Client: How does a binder cover exposed hydrophobic side chains on helices while also suiting the glutamines, serine and aspartate around them? That is the problem at this site on a clathrin/coatomer adaptor adaptin-like N-terminal domain-containing protein from candidate phyla bacteria.

The target sequence, possibly a single domain, is: MDTIKECFEMILQGRMDDSRRAARLVRKLVYCSGVKGKYEDIQNLVKDAPEVYNKISEDWRRENFVVVVSVVYFLHDREAEPDFLFPWFFQLLQHPNGVIRYATVRMLSHELGPLSVYNRIPGFKTDGLTIFKTETS

The starting nanobody is: QVQLQESGGGLVQAGGSLRLSCVASGRTISTDLMVWFRQAPGKERKFVAAILGGNTFYAESVKGRFTISRDNAKNTVHLQMNSLKPEDTAVYYCHSLDLEYPEGYWGKGTQVTVSS

Predicted starting complex, target first:
Amino acid sequence: MDTIKECFEMILQGRMDDSRRAARLVRKLVYCSGVKGKYEDIQNLVKDAPEVYNKISEDWRRENFVVVVSVVYFLHDREAEPDFLFPWFFQLLQHPNGVIRYATVRMLSHELGPLSVYNRIPGFKTDGLTIFKTETS
Amino acid sequence: QVQLQESGGGLVQAGGSLRLSCVASGRTISTDLMVWFRQAPGKERKFVAAILGGNTFYAESVKGRFTISRDNAKNTVHLQMNSLKPEDTAVYYCHSLDLEYPEGYWGKGTQVTVSS
């Protein structure tokens, strides 16, 4: 397995141990300069993610999928029309597992780009117009 | 204790309007992600509208008909629902999320019934 696409096929279809091994391999591929990138594969993965997520029946696989998508999320170009992602993000932000909510905040922050410059997650607070304002007033 | 209380639901004819309110106590919601969800009988809970800072977000099915707003002085979020359709019939829930600690709080819901 040497492509992100092949790893995601195992993530979606493999047994739990194989799916988690594939998820670990995605992290290695992302952090090595040798991602033999199907950059288009990552763009398509992001565009398809809400639909793919909804087709997964096992809770552990849904969670594993979201976490791994969030790991590769910074590699895609920010969507020019991201409206199709926000319903999925807001559904995920109600998830009982905090790991999923955190992963979703990362993806949301990537798509909000101009907002992440001005209103970042609290560790990157700026004087801005959106969600991550310093509570000084 | 953080508490969210929805109000403003009821029975209305198609084409009518309702204004929902969600009053928060126990925390200030001005920097929270505030979301309205709705749940029809036998269906999963679905995103309707969200407000975060100065940004608003809407499900495609409600764009142009619903408007979310926040009154920070009253610690309240509103959902103005216009041109209501029978498919808008659901229990509407208010949800508050602190993005620094993404822990969510739910209201008890308010019933909206749109008759044809």

Consultant: Structures and outcomes here are computed rather than measured, with each change in binding reflecting how a structure prediction model scores that variant's interface. Numbering is sequential along each chain and follows no antibody scheme.

Initially, the binder's Leu33, Phe37, Phe47, Ala50 and Phe57 surround target Phe90. Binder Arg45 and Phe47 make backbone hydrogen bonds to target Gln91, while binder Lys63 pairs with target Asp83.

Client: What does Phe57Ala, in CDR2, do in the first round?

Consultant: Predicted binding is weaker. The original ring lies against target Phe86, Phe90 and Leu112, which a methyl group probably covers less well. The variant has no reliable placement on the target.

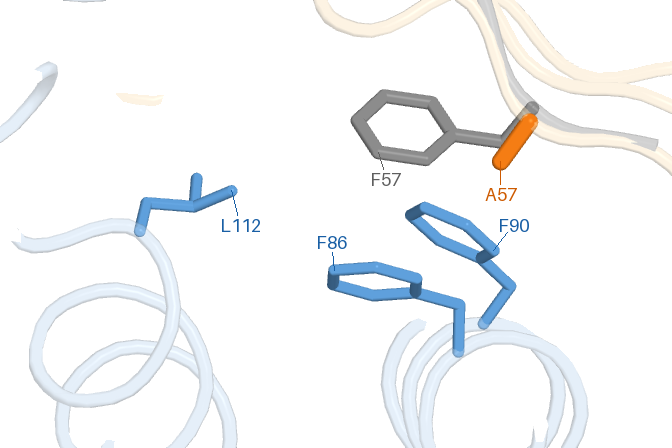
Phe57Ala overlaid on the earlier pose, with the old side chain gray, the new one orange, and target Phe86, Phe90 and Leu112 blue. Each close-up shows one of several predicted models, with close polar atoms joined by dashes; the description keeps to bonds found in a majority of the models.

Client: What about Leu97Met with Glu103Trp, both in CDR3?

Consultant: The pair is inferior by the score. Leu97 originally meets target Leu93, and Glu103 grazes target Arg101. The new arrangement is uncertain, and neither mutation can be blamed alone.

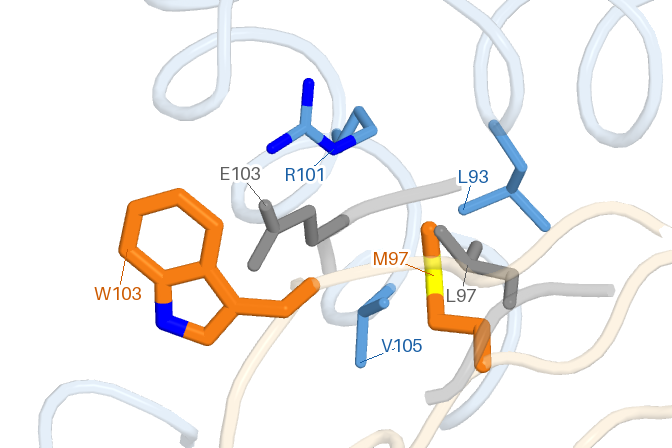
Leu97Met and Glu103Trp, with target Leu93, Arg101 and Val105.

Client: And Leu52Tyr with Phe57Ala in CDR2?

Consultant: Predicted binding is far weaker. Leu52 has no stable contact beforehand, and the variant cannot be placed confidently. A new ring at 52 apparently cannot replace the one removed from 57.

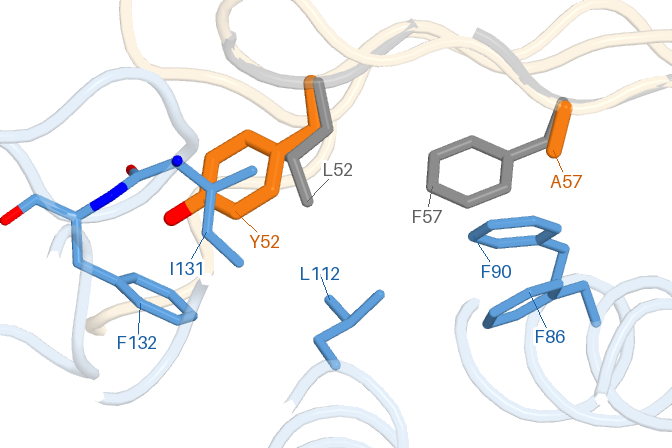
Phe57Ala and Leu52Tyr overlaid on the earlier pose, with target Phe86, Phe90, Leu112, Ile131 and Phe132.

Client: How does Ala50Trp in CDR2 fare alongside Leu97Val?

Consultant: It is predicted to be very damaging as a pair, and leaves no dependable pose. Tryptophan may crowd target Phe90, where alanine fits, while valine may fall short of target Leu93.

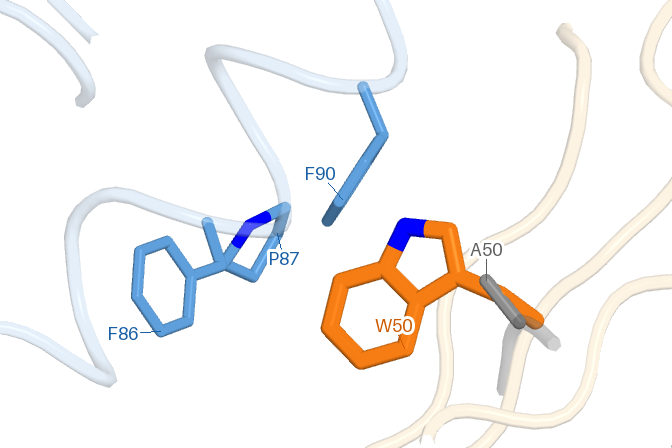
Ala50Trp, with target Phe86, Pro87 and Phe90.

Client: What about Asn55Lys in CDR2 with Glu100Lys in CDR3?

Consultant: Together they are predicted to boost binding, and both carry forward in the best design so far. Neither old residue has a steady contact, nor does Lys55, but Lys100 reaches target Pro114.

The pose shifts, bringing binder Phe47, Leu52 and Leu97 against target Gln91, Leu112 and Val105, respectively. The binder's Lys63 salt bridge disappears, as does its Pro102 hydrogen bond to target Arg101. Added positive charge or the new packing may help, but the two mutations' contributions cannot be separated.

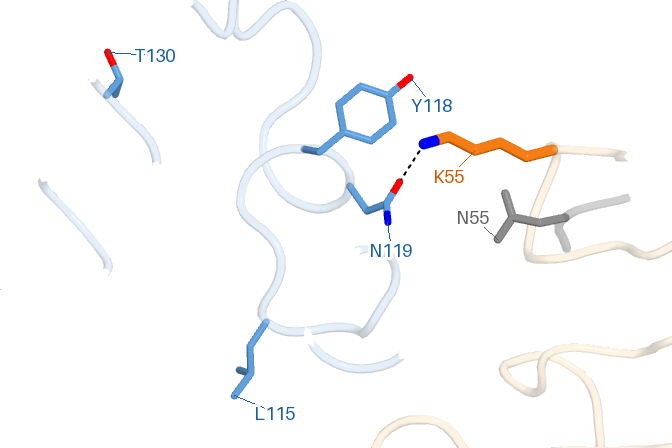
Asn55Lys, with target Leu115, Tyr118, Asn119 and Thr130.

Client: On that design, what does Phe57Tyr do?

Consultant: It is predicted to be tolerated, with little change, and is not kept. Tyrosine preserves the ring's contacts with target Phe86 and Phe90 and adds target Asp83, while binder Lys55 pairs with target Glu81. These extra contacts bring no evident benefit.

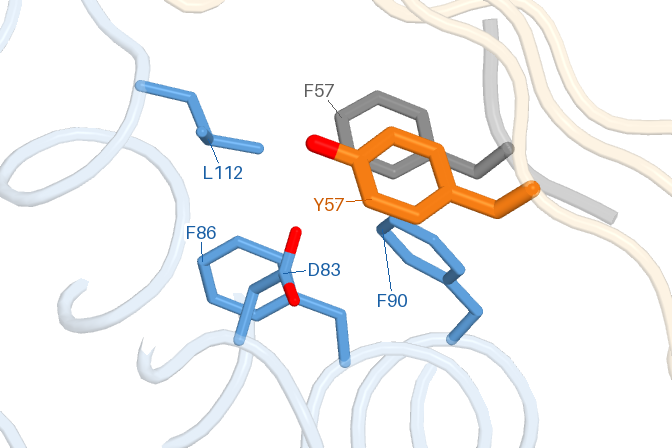
Phe57Tyr, with target Asp83, Phe86, Phe90 and Leu112.

Client: And Ala50Val with Leu97Phe?

Consultant: They are predicted to diminish binding. Valine still touches target Phe90, and phenylalanine adds target Leu93 to the existing Val105 contact. The binder shifts and gains other hydrophobic contacts, but its Phe37 leaves target Gln94, its Phe47 leaves target Pro87, and its Arg45 loses the hydrogen bond to target Gln91. Those framework losses may outweigh the gains.

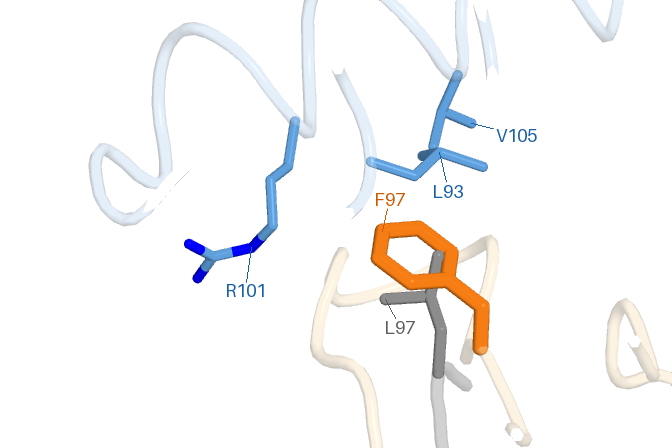
Leu97Phe, with target Leu93, Arg101 and Val105.

Client: What about Leu33Val in CDR1 with Ala50Ser?

Consultant: Predicted binding is about the same, so neither is retained. Both positions still meet target Phe90, suggesting that these compact replacements fit. As the pose shifts, binder Pro102 gains target Tyr102, while binder Leu99 loses target Ser109.

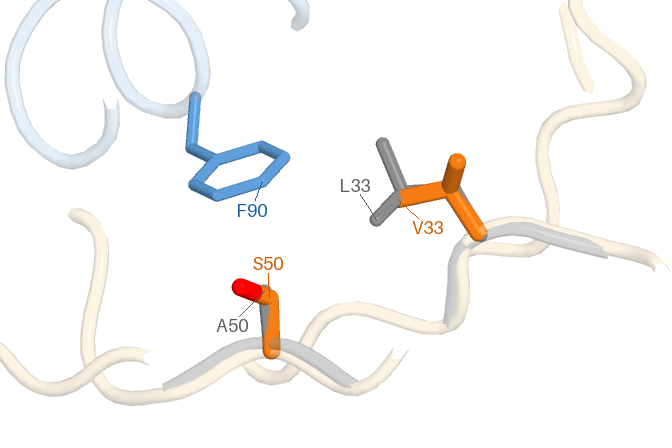
Leu33Val and Ala50Ser beside target Phe90, with the old binder overlaid on the new pose.

Client: How does the round with Phe57Leu and Leu97Phe go?

Consultant: That variant is far inferior by the score, and its placement is unresolved. Leucine may match target Phe86 and Phe90 less well than a flat ring does, but the added bulk at 97, by target Val105, could also contribute.

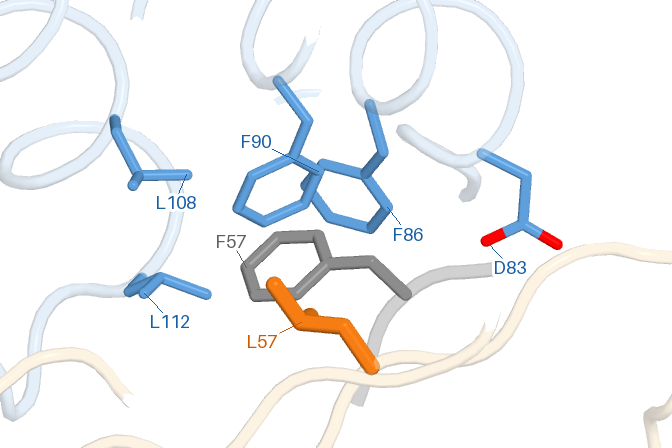
Phe57Leu, with target Asp83, Phe86, Phe90, Leu108 and Leu112.

Client: What does Phe57Ala do now that both lysines are present?

Consultant: Predicted binding is much weaker, with no trustworthy pose. This single mutation removes the ring that meets target Phe86 and Phe90, which points to the value of that aromatic packing.

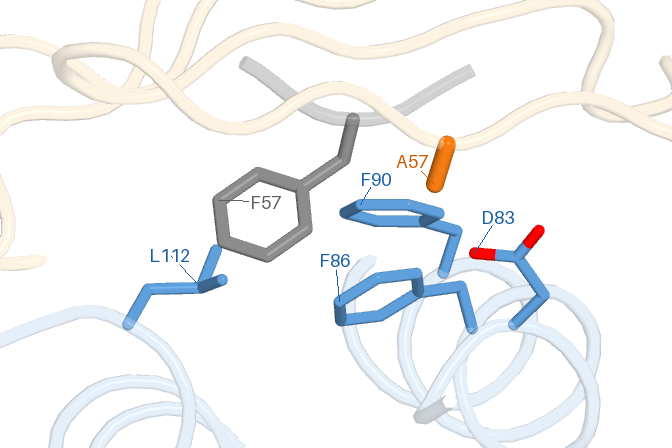
Phe57Ala, with target Asp83, Phe86, Phe90 and Leu112.

Client: And reversing a charge with Lys55Glu?

Consultant: It is predicted to be severely damaging. Lys55 has no consistent partner and the variant has no settled pose, so contacts do not explain this. Repulsion from target Glu81 or Asp83 is one possibility.

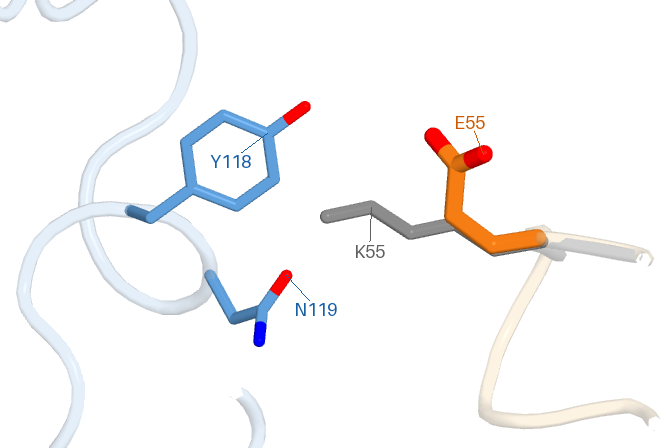
Lys55Glu overlaid on the earlier pose, with target Tyr118 and Asn119.

Client: What about Leu33Gln with Phe57Leu?

Consultant: The pair is predicted to diminish binding sharply. Both original residues touch target Phe90, and the variant cannot be positioned reliably. Adding an amide while removing a ring may spoil that hydrophobic cluster, though either could dominate.

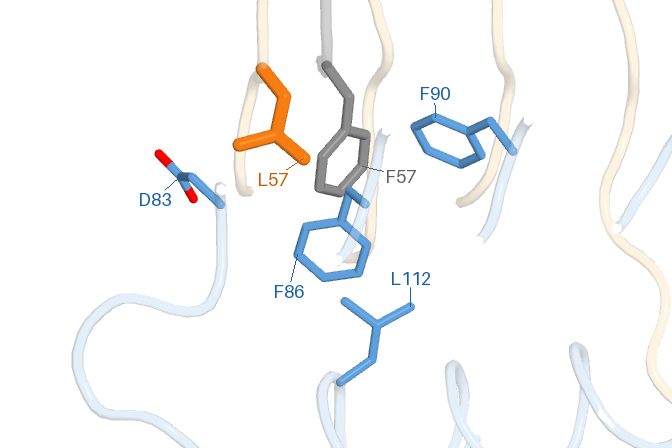
Phe57Leu, with target Asp83, Phe86, Phe90 and Leu112.

Client: How does Ala50Tyr fare alone?

Consultant: It is far inferior by the score. Alanine already reaches target Phe90, so a phenol ring probably lacks room, although no convincing pose emerges to show it.

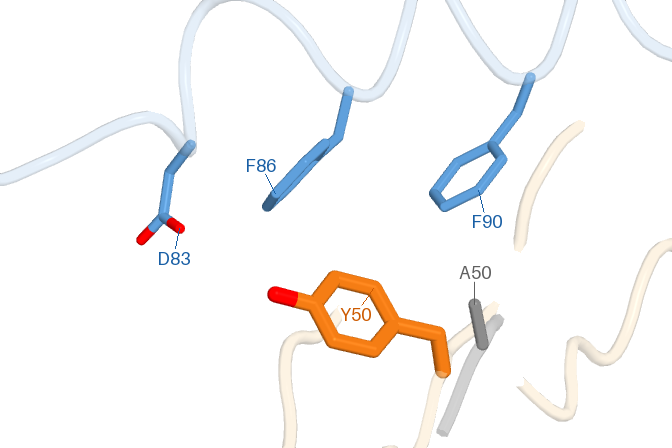
Ala50Tyr, with target Asp83, Phe86 and Phe90.

Client: And Ala50Trp alone?

Consultant: Predicted binding is weaker. Tryptophan keeps target Phe90 and adds Phe86 and Leu112, but the binder moves. Despite some new contacts elsewhere, it loses both backbone hydrogen bonds to target Gln91 and its Phe47 contact with target Pro87. Bulk at 50 seems to displace the framework.

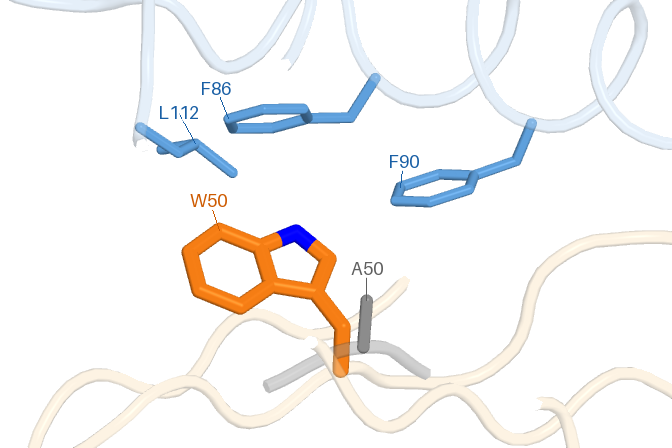
Ala50Trp, with target Phe86, Phe90 and Leu112.

Client: What happens with Lys55Asn and Phe57Ala together?

Consultant: They are predicted to be damaging. Unlike the lysine, Asn55 touches target Leu112 and hydrogen bonds to its backbone. Ala57 meets target Phe86 and Leu112 but loses Phe90, and the shifted pose gives up both hydrogen bonds to target Gln91. The drop is smaller than with Phe57Ala alone, so asparagine may partly compensate when the ring is absent.

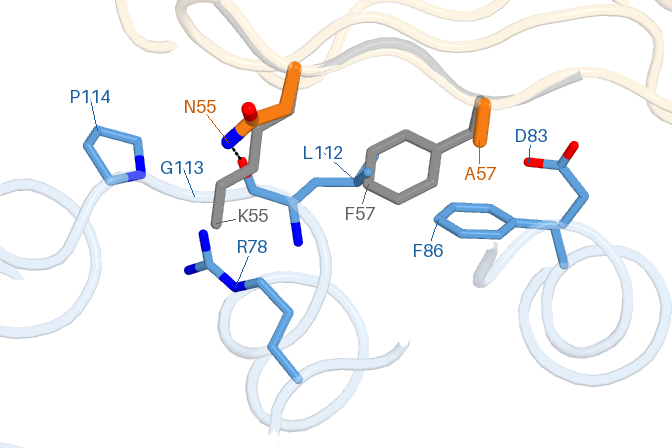
Phe57Ala and Lys55Asn, with the old binder overlaid on the new pose and target Arg78, Asp83, Phe86, Leu112, Gly113 and Pro114.

Client: What about Leu52Gln?

Consultant: It is predicted to be advantageous and joins the best design so far. Leucine rests against target Leu112, whereas glutamine only brushes it, so the contacts do not explain the gain. A polar amide may suit a partly exposed position better.

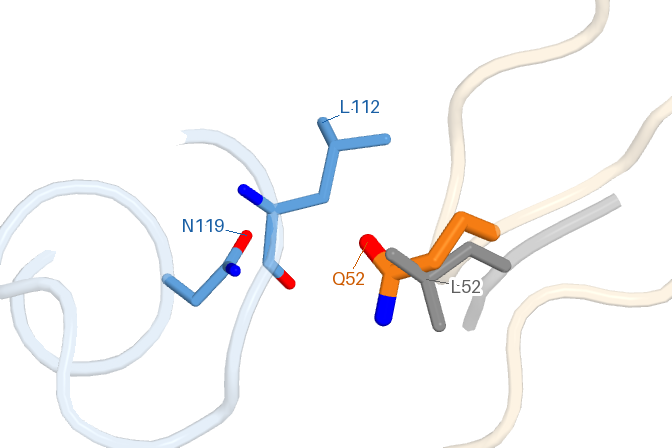
Leu52Gln, with target Leu112 and Asn119.

Client: With Gln52 in the binder, what does Phe57Tyr do?

Consultant: Predicted binding is stronger, and the mutation is kept. The ring still meets target Phe86 and Phe90 and now reaches target Asp83, which also forms a salt bridge with binder Lys55. Tyrosine plausibly suits this boundary between aromatic and charged surfaces. The same mutation is neutral with Leu52 in the binder, so its benefit appears to depend on context.

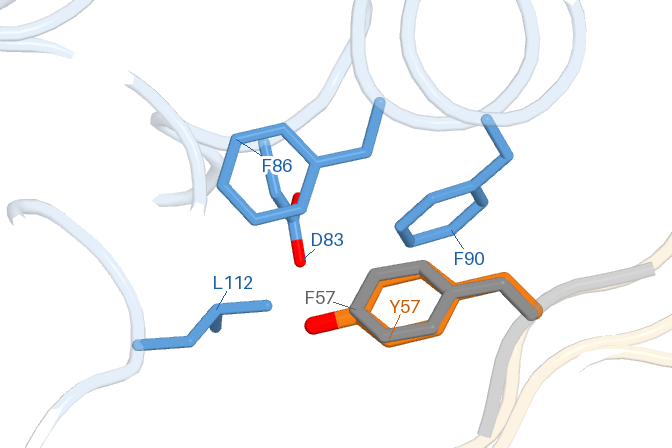
Phe57Tyr, with target Asp83, Phe86, Phe90 and Leu112.

Client: Which design is best overall?

Consultant: The one carrying Leu52Gln, Asn55Lys, Phe57Tyr and Glu100Lys. It is far superior to the start by the score, and its interface is predicted with moderate confidence.

Its sequence is: QVQLQESGGGLVQAGGSLRLSCVASGRTISTDLMVWFRQAPGKERKFVAAIQGGKTYYAESVKGRFTISRDNAKNTVHLQMNSLKPEDTAVYYCHSLDLKYPEGYWGKGTQVTVSS

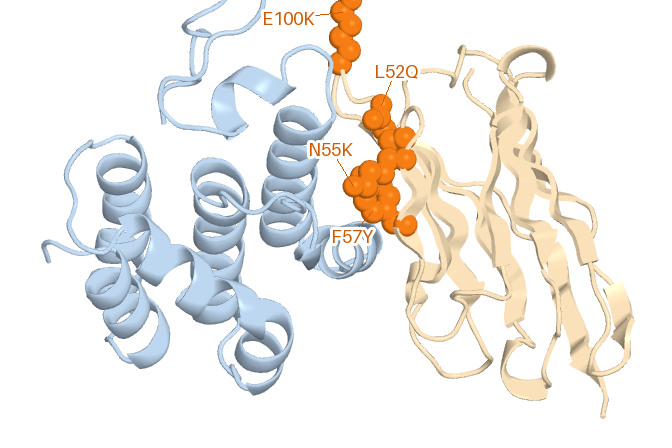
The whole final complex, with the target pale blue, the binder pale orange and side chains that differ from the start as orange spheres.

Client: So what does this target want from a binder?

Consultant: The predictions favor a hydrophobic cluster around target Phe90, built from binder positions 33, 37, 47, 50 and 57. Position 57 does best with an aromatic ring, particularly tyrosine when glutamine occupies 52. Position 50 does best small, as alanine, with serine tolerated alongside valine at 33.

The favored pose keeps backbone hydrogen bonds from binder Arg45 and Phe47 to target Gln91, with binder Phe37 and Trp106 against target Gln94. In CDR3, Leu97 covers target Val105 and Leu108, while Leu99 meets target Leu112 and Gly113 and makes a backbone hydrogen bond to target Ser109. Lysines at binder positions 55 and 100 are favored as a pair.

The predictions argue against removing the ring at 57, putting a large aromatic at 50, or placing glutamate at 55. Replacing binder Leu97 also looks risky, though that evidence comes only from paired mutations. Extra hydrophobic contacts are disfavored here when they cost the framework its hydrogen bonds to target Gln91.